Scientist: What surface does our 84-residue minibinder cover on its target, a phage antirepressor protein?

The target is: MYKAKGYSDDWIEKRMRGIQVREQLTNEWKNRGVGGDKEYAILTAEISKATFGMNPSQYKKFKSLKRENLRDHMNDLELIFSMLGEASTTEIAKNKNTQGFIQNKTTAKQGGNVAGNARKELERKSEKRISTKQNYLTTPENQKALR

The starting binder is: MSEEFKEAKKKIKEFAKEYGSENSPLFIVLQVLLDEVEDVKRERGDGKLSEEEREKLLKLFKAILNQMGEIAAKVLKIILSLLD

Here is the predicted structure of the unmutated complex.
């Protein structure tokens, strides 16, 4: 349980809402003819690359993770941008009534770009990267860095 | 402050219901951002955001609202008052 590991209630709430957003996205892909885990992984990589400039494997390496779940090691801002990229992808897929893997790959890039453009604008203004090397293998209390 | 945010969330939820978007994943992210504004303001002694914080949060709200059609203008008005 996240609480027993020292995660804050605020972080846990964001993490749980992120799970909700992810589930709605994968349900949308299923209903639109995306063909299972391998295709989901490709689309997820497109969103992540557009959102953060890194696919999930690169992001894990950046955070010095191997088998750990990437999102369990994201701070509040990273979780927010993850949700924004996935939520935008779901909305665009609905609005365009996408069908099949190829159309949904295009919308995954488009949805990730919504989050990625917002990220780049914030990074330019703050001169601080949204993605950090920090993980929670040892210091979960550091996840409040956004504030 | 908590009552102000509670009332704002209620109004935004009512607008989302009216336009059929209450359960959308963008609405979930919108609620997360509202909670973030409240948390940041609570940590300030005067309950006010810095100009940098206000601009940062507004850009995030606009990234969501630009995708929400007719509801966007109504919701933005409420958000601007909360960011003050």
């Amino acid at each position: 349980m996240y609480k027993a590991k020292g995660y804050s209630d605020d972080w846990i709430e964001k993490r749980m809402r992120g799970i909700q957003v992810r589930e709605q996205l994968t349900n949308e892909w299923k209903n639109r003819g995306v063909g299972g885990d391998k295709e989901y992984a490709i689309l997820t990589a497109e969103i992540s690359k557009a959102t953060f400039g890194m696919n999930p494997s690169q992001y894990k390496k950046f955070k010095s993770l191997k088998r750990e779940n990437l999102r369990d090691h994201m701070n509040d801002l990273e979780l927010i941008f993850s949700m924004l990229g996935e939520a935008s992808t779901t909305e665009i897929a609905k609005n365009k009534n996408t069908q099949g893997f190829i159309q949904n790959k295009t919308t995954a890039k488009q949805g990730g770009n919504v989050a990625g453009n917002a990220r780049k604008e914030l990074e330019r203004k703050s001169e601080k990267r949204i993605s950090t090397k920090q993980n929670y293998l040892t210091t979960p209390e550091n996840q409040k860095a956004l504030r | 402050m908590s009552e102000e945010f509670k009332e704002a969330k209620k109004k935004i939820k009512e607008f989302a219901k009216e336009y059929g978007s209450e359960n959308s994943p963008l609405f979930i992210v919108l609620q997360v951002l509202l909670d973030e504004v409240e948390d940041v303001k609570r940590e300030r002694g005067d309950g006010k955001l810095s100009e940098e914080e206000r601009e940062k949060l507004l850009k995030l709200f606009k990234a969501i609202l630009n995708q929400m059609g007719e509801i966007a203008a109504k919701v933005l008005k409420i958000i601007l008052s909360l960011l003050d």

Colleague: It covers a helical face with a hydrophobic centre and charged edges. Binder helix 2 lies across target Arg17, Val21, Ile80, Met83 and Ala87, while helix 3 reaches target Phe81, Ser88 and Leu122. All structures and binding changes here are computed, not measured.

Scientist: Each trial makes replacements in the best binder so far, the baseline. Would Leu26Asn with Gln67Leu mature affinity?

Colleague: Leu26 rests on target Ala87 and Glu91, and Gln67 hydrogen-bonds to target Ser88. No, predicted affinity erodes sharply. The variant has no reliable placement on the target. Losing hydrophobic packing, the hydrogen bond or both could be responsible.

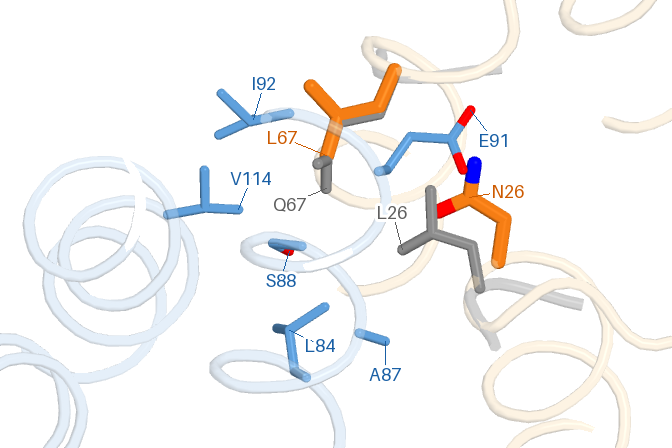
Leu26Asn and Gln67Leu laid onto the starting pose near target Ala87, Ser88 and Glu91, with old side chains gray, new ones orange and target residues blue. Only one of the repeated predictions is pictured each time, with dashes for its possible hydrogen bonds; some don't hold up in repeat predictions, and the text doesn't count them.

Scientist: Is Asp39Lys favourable or unfavourable?

Colleague: Asp39, on helix 2, sits near the similarly negative target Asp10. The prediction is strongly favourable, making this the baseline. Lys39 forms a salt bridge with target Asp76, despite nearby target Lys14. Binder Ser24 gains a hydrogen bond to target Glu91, while binder Asn23 loses its backbone bond to target Gln24. Relief of acidic repulsion probably matters most.

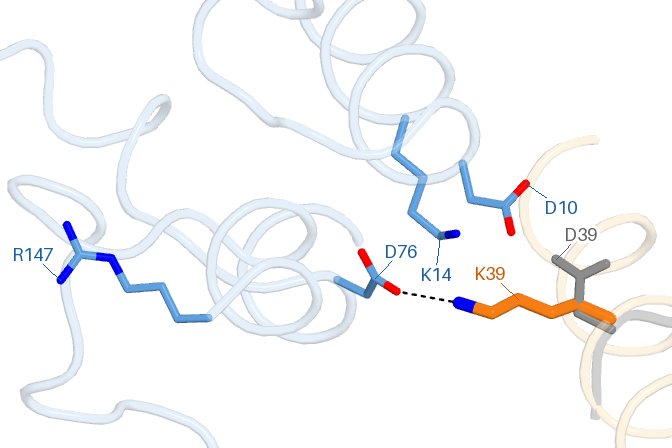
Asp39Lys beside target Asp10, Lys14 and Asp76.

Scientist: What happens to binding if I introduce Ser24Asp?

Colleague: Ser24 makes that bond to target Glu91 from a loop. Predicted binding stays put, and we keep serine. Aspartate faces a like charge, but binder Tyr19 now bonds to target Glu91 and the binder's Asn23 bond returns, perhaps compensating.

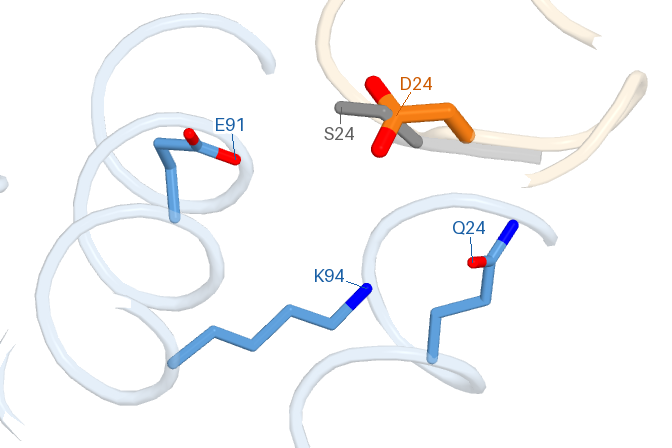
Ser24Asp near target Gln24, Glu91 and Lys94.

Scientist: True or false: the variant with Leu33Ser and Leu60Met binds less tightly than the baseline.

Colleague: Leu33 on helix 2 touches target Ile80, and Leu60 on helix 3 touches target Phe81 and Leu122. True, it is predicted to bind far less tightly. Ser33 hardly reaches Ile80, and Met60 finds no stable partner. The hydrophobic centre probably loses its cover, though neither replacement can be blamed alone.

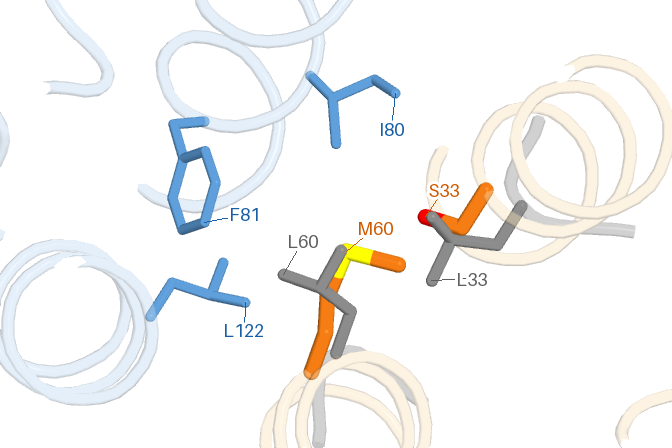
Leu33Ser and Leu60Met with target Ile80, Phe81 and Leu122.

Scientist: Would Ile28Ser count as affinity-maturing?

Colleague: Ile28, on helix 2, lies against target Arg17 and Val21. No, it erodes modelled affinity. Serine only grazes them, and is presumably too small and polar to replace that packing.

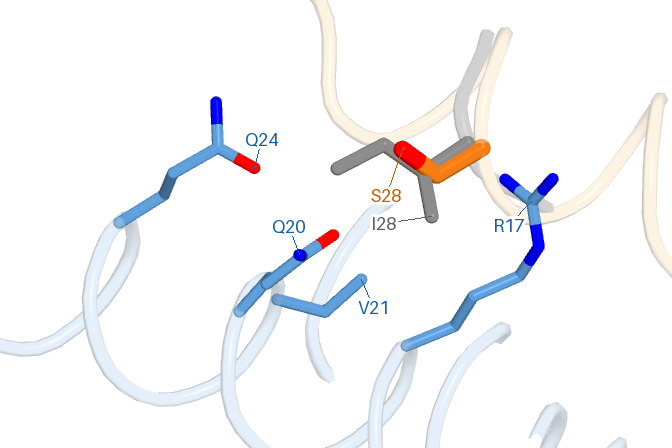
Ile28Ser beside target Arg17 and Val21.

Scientist: Is Lys59Ile with Gly69Pro favourable or unfavourable?

Colleague: Lys59, on helix 3, touches target Leu122 and pairs with target Glu121, but sits near target Lys125. Gly69, in a loop, has no lasting contact. The pair is computed to be favourable, and both join the baseline. Ile59 packs against target Ala118, Glu121, Leu122 and Lys125, while Pro69 stays off the interface. More packing and less repulsion may help, as might a stiffer loop; this trial cannot separate them.

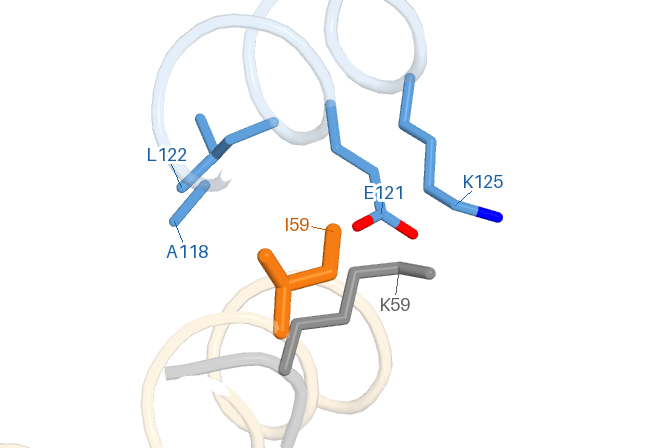
Lys59Ile among target Ala118, Glu121, Leu122 and Lys125.

Scientist: Suppose I introduce Val29Leu and Leu60Asn. What happens?

Colleague: Val29, on helix 2, meets target Met83, and Leu60 covers target Ile80, Phe81 and Leu122. Predicted binding decreases greatly. The binder shifts, with Leu29 on target Arg15 and Met16, and Asn60 brushing target Gln20. Extra bulk at 29, a polar group at 60 or both may disrupt the central fit.

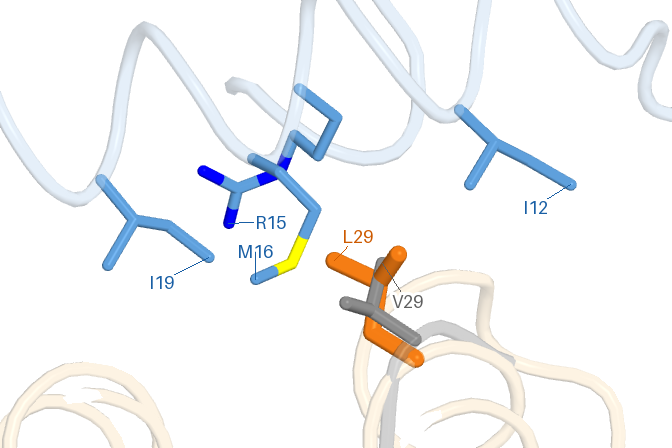
Val29Leu near target Arg15 and Met16, with the old binder laid onto the new pose.

Scientist: True or false: Leu26Phe loosens binding.

Colleague: Leu26 contacts target Ala87 and Glu91 from helix 2. True, according to the prediction. Phenylalanine also reaches target Leu84 and Ser88, but binder Ser24, Pro25 and Ile59 each lose a contact. The ring seems to fit at the expense of other residues.

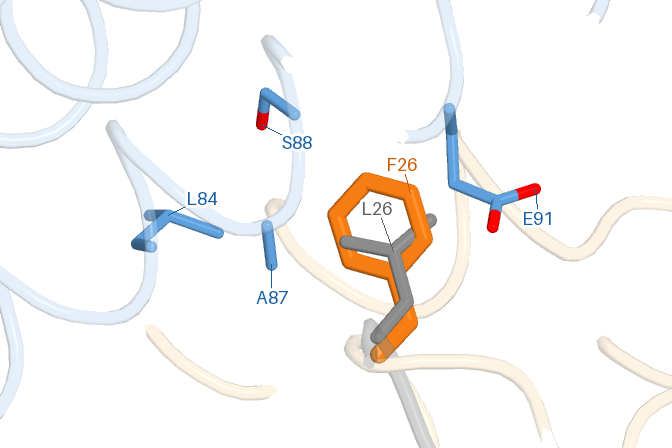
Leu26Phe with target Leu84, Ala87, Ser88 and Glu91.

Scientist: Does Gln67Trp mature affinity?

Colleague: Gln67, on helix 3, bonds to target Ser88 and touches target Val114. No, expected affinity falls. Tryptophan lies against target Glu91, Ile92 and Val114, but that packing apparently cannot repay the lost hydrogen bond.

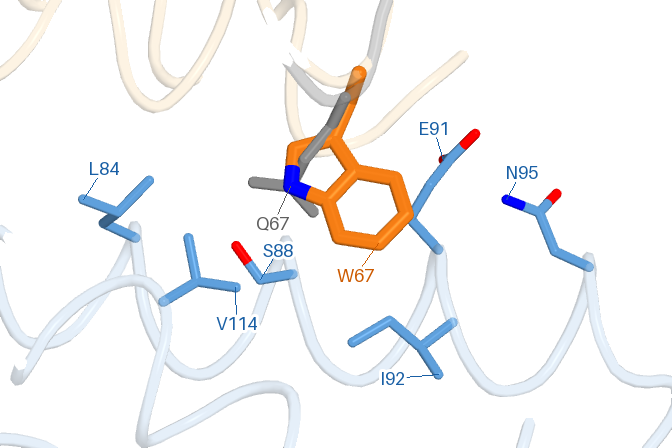
Gln67Trp near target Ser88, Glu91, Ile92 and Val114.

Scientist: Would you call Lys56Glu favourable or unfavourable?

Colleague: Lys56, on helix 3, leans on target Leu122. Neither; it looks neutral in the prediction, so lysine stays. Glutamate keeps the same contact, suggesting that charge matters little here.

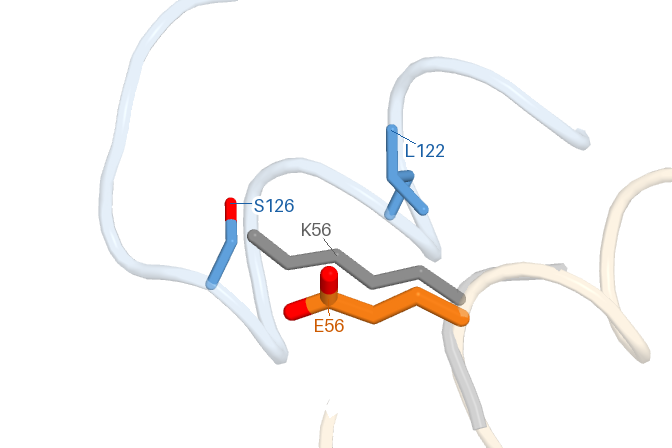
Lys56Glu beside target Leu122 and Ser126.

Scientist: What does introducing Asn23Ile do?

Colleague: Asn23, in a loop, now only skims target Gln24. Modelled binding holds steady, as does the baseline. Isoleucine makes equally little contact, so there is probably little to gain or lose.

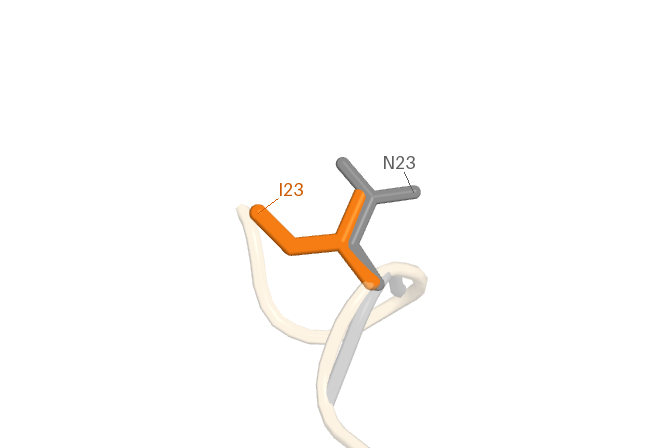
Asn23Ile, with no target residue close enough to draw.

Scientist: True or false: the Glu55Arg variant binds less tightly.

Colleague: Glu55, on helix 3, scarcely reaches target Lys125. True, predicted binding is weaker. Arginine scarcely reaches it either, while binder Leu26, Ile59 and Gln67 lose contacts and others appear elsewhere. The local contacts don't explain the decline.

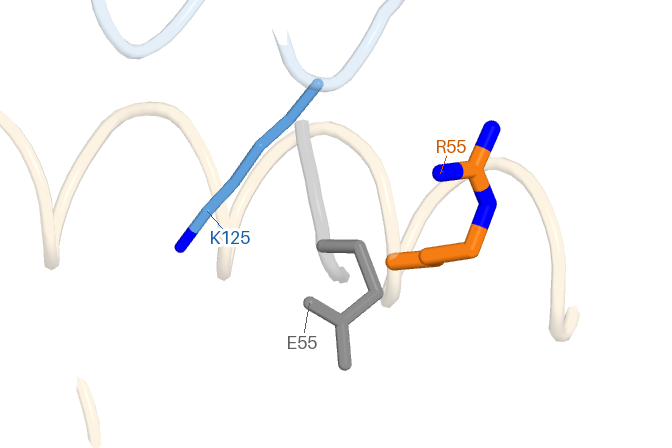
Glu55Arg near target Lys125, with the old binder laid onto the new pose.

Scientist: Is Lys39Tyr an affinity-maturing replacement?

Colleague: Lys39 touches target Asp10 and pairs with target Asp76, close to target Lys14. No, computed affinity stays flat, and lysine remains. Tyrosine keeps the Asp10 contact without the salt bridge. That suggests the earlier gain comes mainly from removing aspartate.

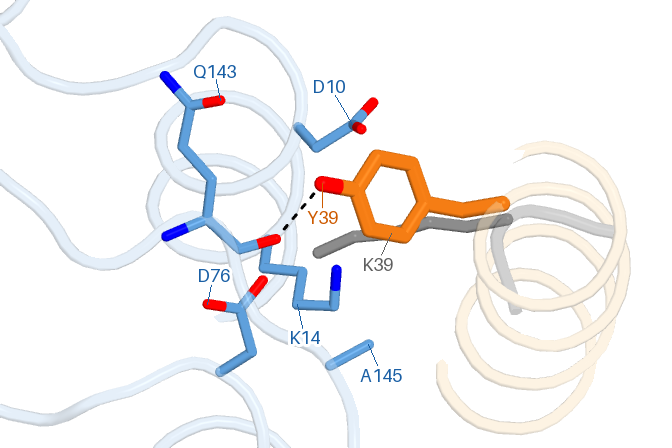
Lys39Tyr with target Asp10, Lys14 and Asp76.

Scientist: Are Gln31Asp and Gln67Arg together favourable or unfavourable?

Colleague: Gln31, on helix 2, brushes target Arg17, and Gln67 bonds to target Ser88. Neither; the pair is predicted to be neutral and isn't kept. Asp31 forms a salt bridge with Arg17, while Arg67 gives up the hydrogen bond and rests on target Ile92 and Val114. A gain may cancel a loss, or both effects may be small.

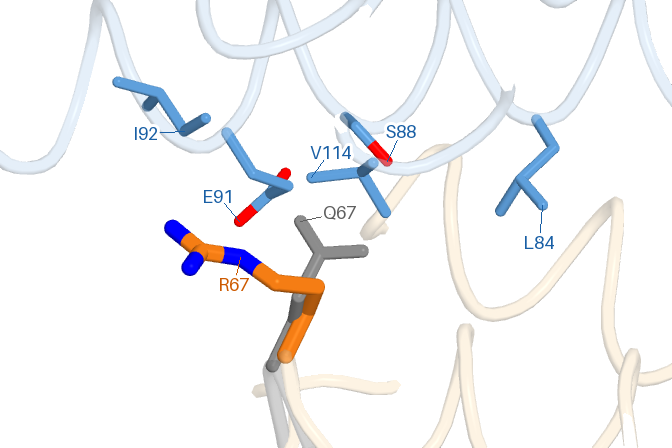
Gln67Arg near target Ser88, Ile92 and Val114.

Scientist: If I make Leu33Ile, what happens to binding?

Colleague: Leu33 sits against target Ile80. Binding is expected to stay put, so leucine stays. Isoleucine preserves that contact, although binder Ser24 and Gln67 each lose one. A similarly sized hydrophobic side chain seems sufficient.

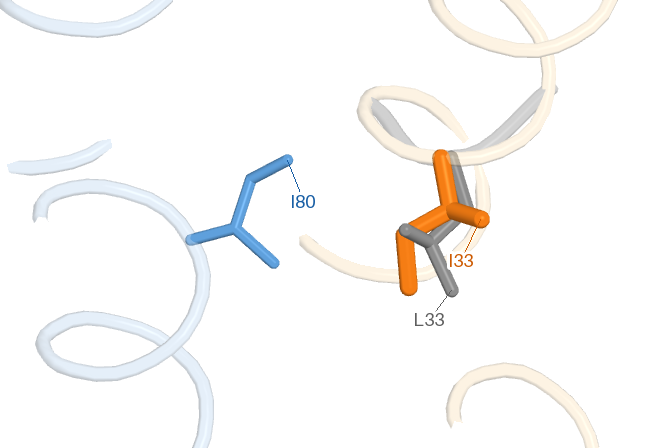
Leu33Ile beside target Ile80.

Scientist: True or false: Asn23Gln weakens binding.

Colleague: Asn23 has only its glancing contact with target Gln24. False; predicted binding is roughly equal, and the baseline stands. The longer amide adds no firm contact, consistent with a tolerant position.

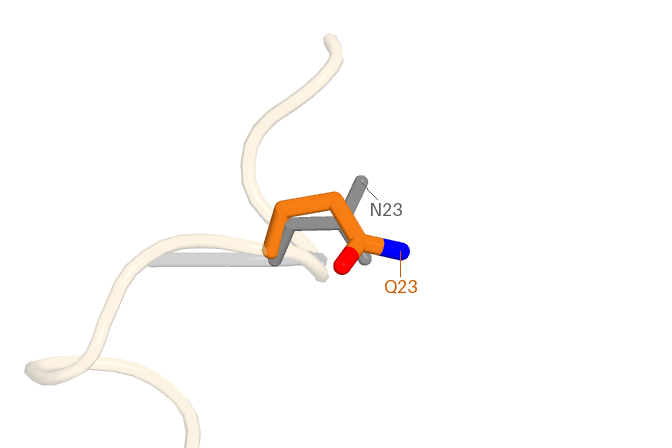
Asn23Gln, with no target residue within drawing range.

Scientist: Would Pro25Met with Leu26Val mature affinity?

Colleague: Pro25, early in helix 2, nestles among target Val21, Gln24, Ala87 and Thr90, while Leu26 meets target Ala87 and Glu91. No, the pair erodes predicted affinity. Met25 trades target Thr90 for Gln20, and Val26 keeps leucine's partners. Binder Ile28 loses target Val21, and binder Gln67 loses its hydrogen bond. Either replacement might alter how the helix sits.

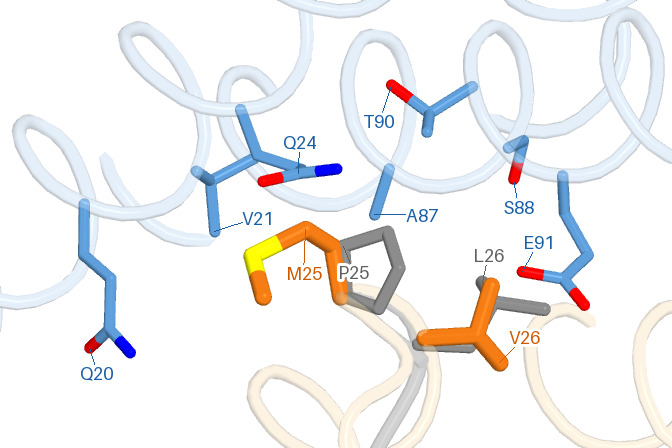
Pro25Met and Leu26Val among target Gln20, Val21, Ala87, Thr90 and Glu91.

Scientist: Is Ser21Tyr favourable or unfavourable?

Colleague: Ser21, in a loop, has no consistent target contact. The replacement is favourable in the prediction and enters the baseline. Tyrosine only grazes target Glu91, and binder Gln67 loses packing while keeping its hydrogen bond. These contacts leave the improvement unexplained.

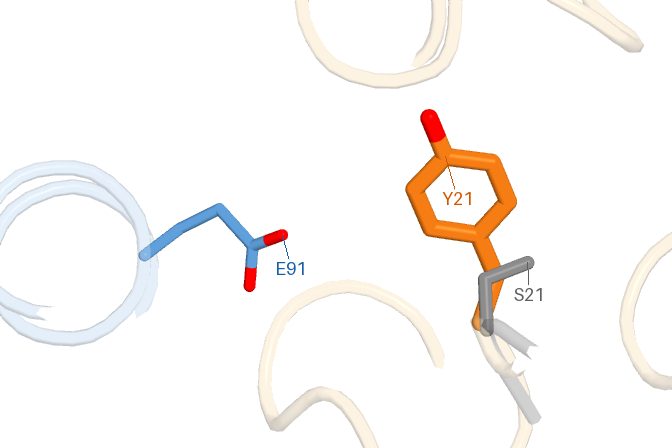
Ser21Tyr near target Glu91.

Scientist: What happens if I introduce Glu55Arg on this baseline?

Colleague: Glu55 still has little contact with target Lys125. Modelled binding stays put, and glutamate is retained. Arginine now lies against that lysine without evident benefit. Given its earlier decline, its effect may depend on the surrounding sequence or pose.

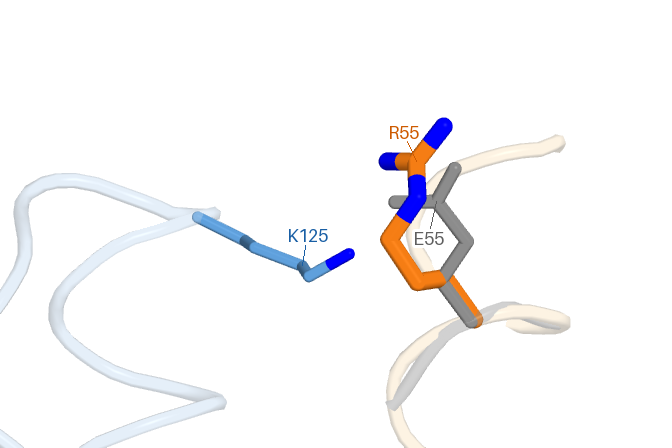
Glu55Arg beside target Lys125.

Scientist: Which design ranks highest overall?

Colleague: The one carrying Ser21Tyr, Asp39Lys, Lys59Ile and Gly69Pro. It is predicted to bind far better than the start, with a confidently modelled interface.

Its sequence is: MSEEFKEAKKKIKEFAKEYGYENSPLFIVLQVLLDEVEKVKRERGDGKLSEEEREKLLILFKAILNQMPEIAAKVLKIILSLLD

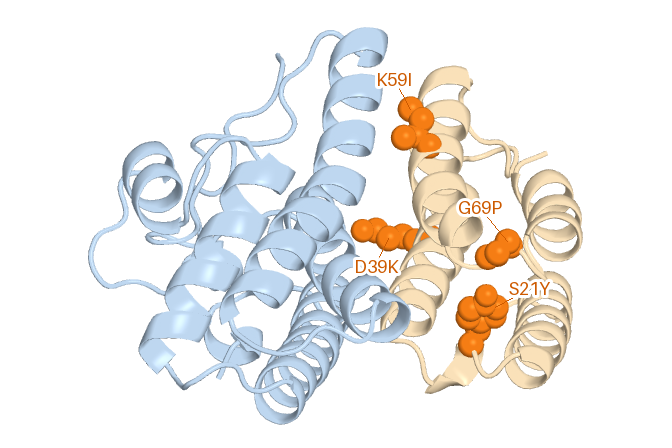
The final complex, with the target pale blue, the binder pale orange and side chains that differ from the start as orange spheres.

Scientist: So what does this target want from a binder?

Colleague: The predictions favour a closely fitted hydrophobic centre. Binder Pro25 and Leu26 cover target Ala87, and binder Ile28 covers target Arg17 and Val21. Binder Val29, Val32, Leu33 and Leu60 cover the patch formed by target Ile80, Phe81 and Met83. Isoleucine also serves at 33.

Around that centre, they favour a non-acidic residue at binder 39, either lysine or tyrosine, near target Asp10 and Asp76, and glutamine at 67 to bond with target Ser88. Binder Glu36 keeps a salt bridge with target Lys14. Isoleucine at 59, facing target Ala118 and Leu122, is favoured together with proline at 69, and tyrosine at 21 helps for unclear reasons. Binder positions 23, 24 and 56 tolerate the replacements tried.

The predictions argue against aspartate at 39, serine at 28, and large rings at 26 or 67. Polar residues at 26, 33 and 60 also look risky, although that evidence comes only from paired replacements.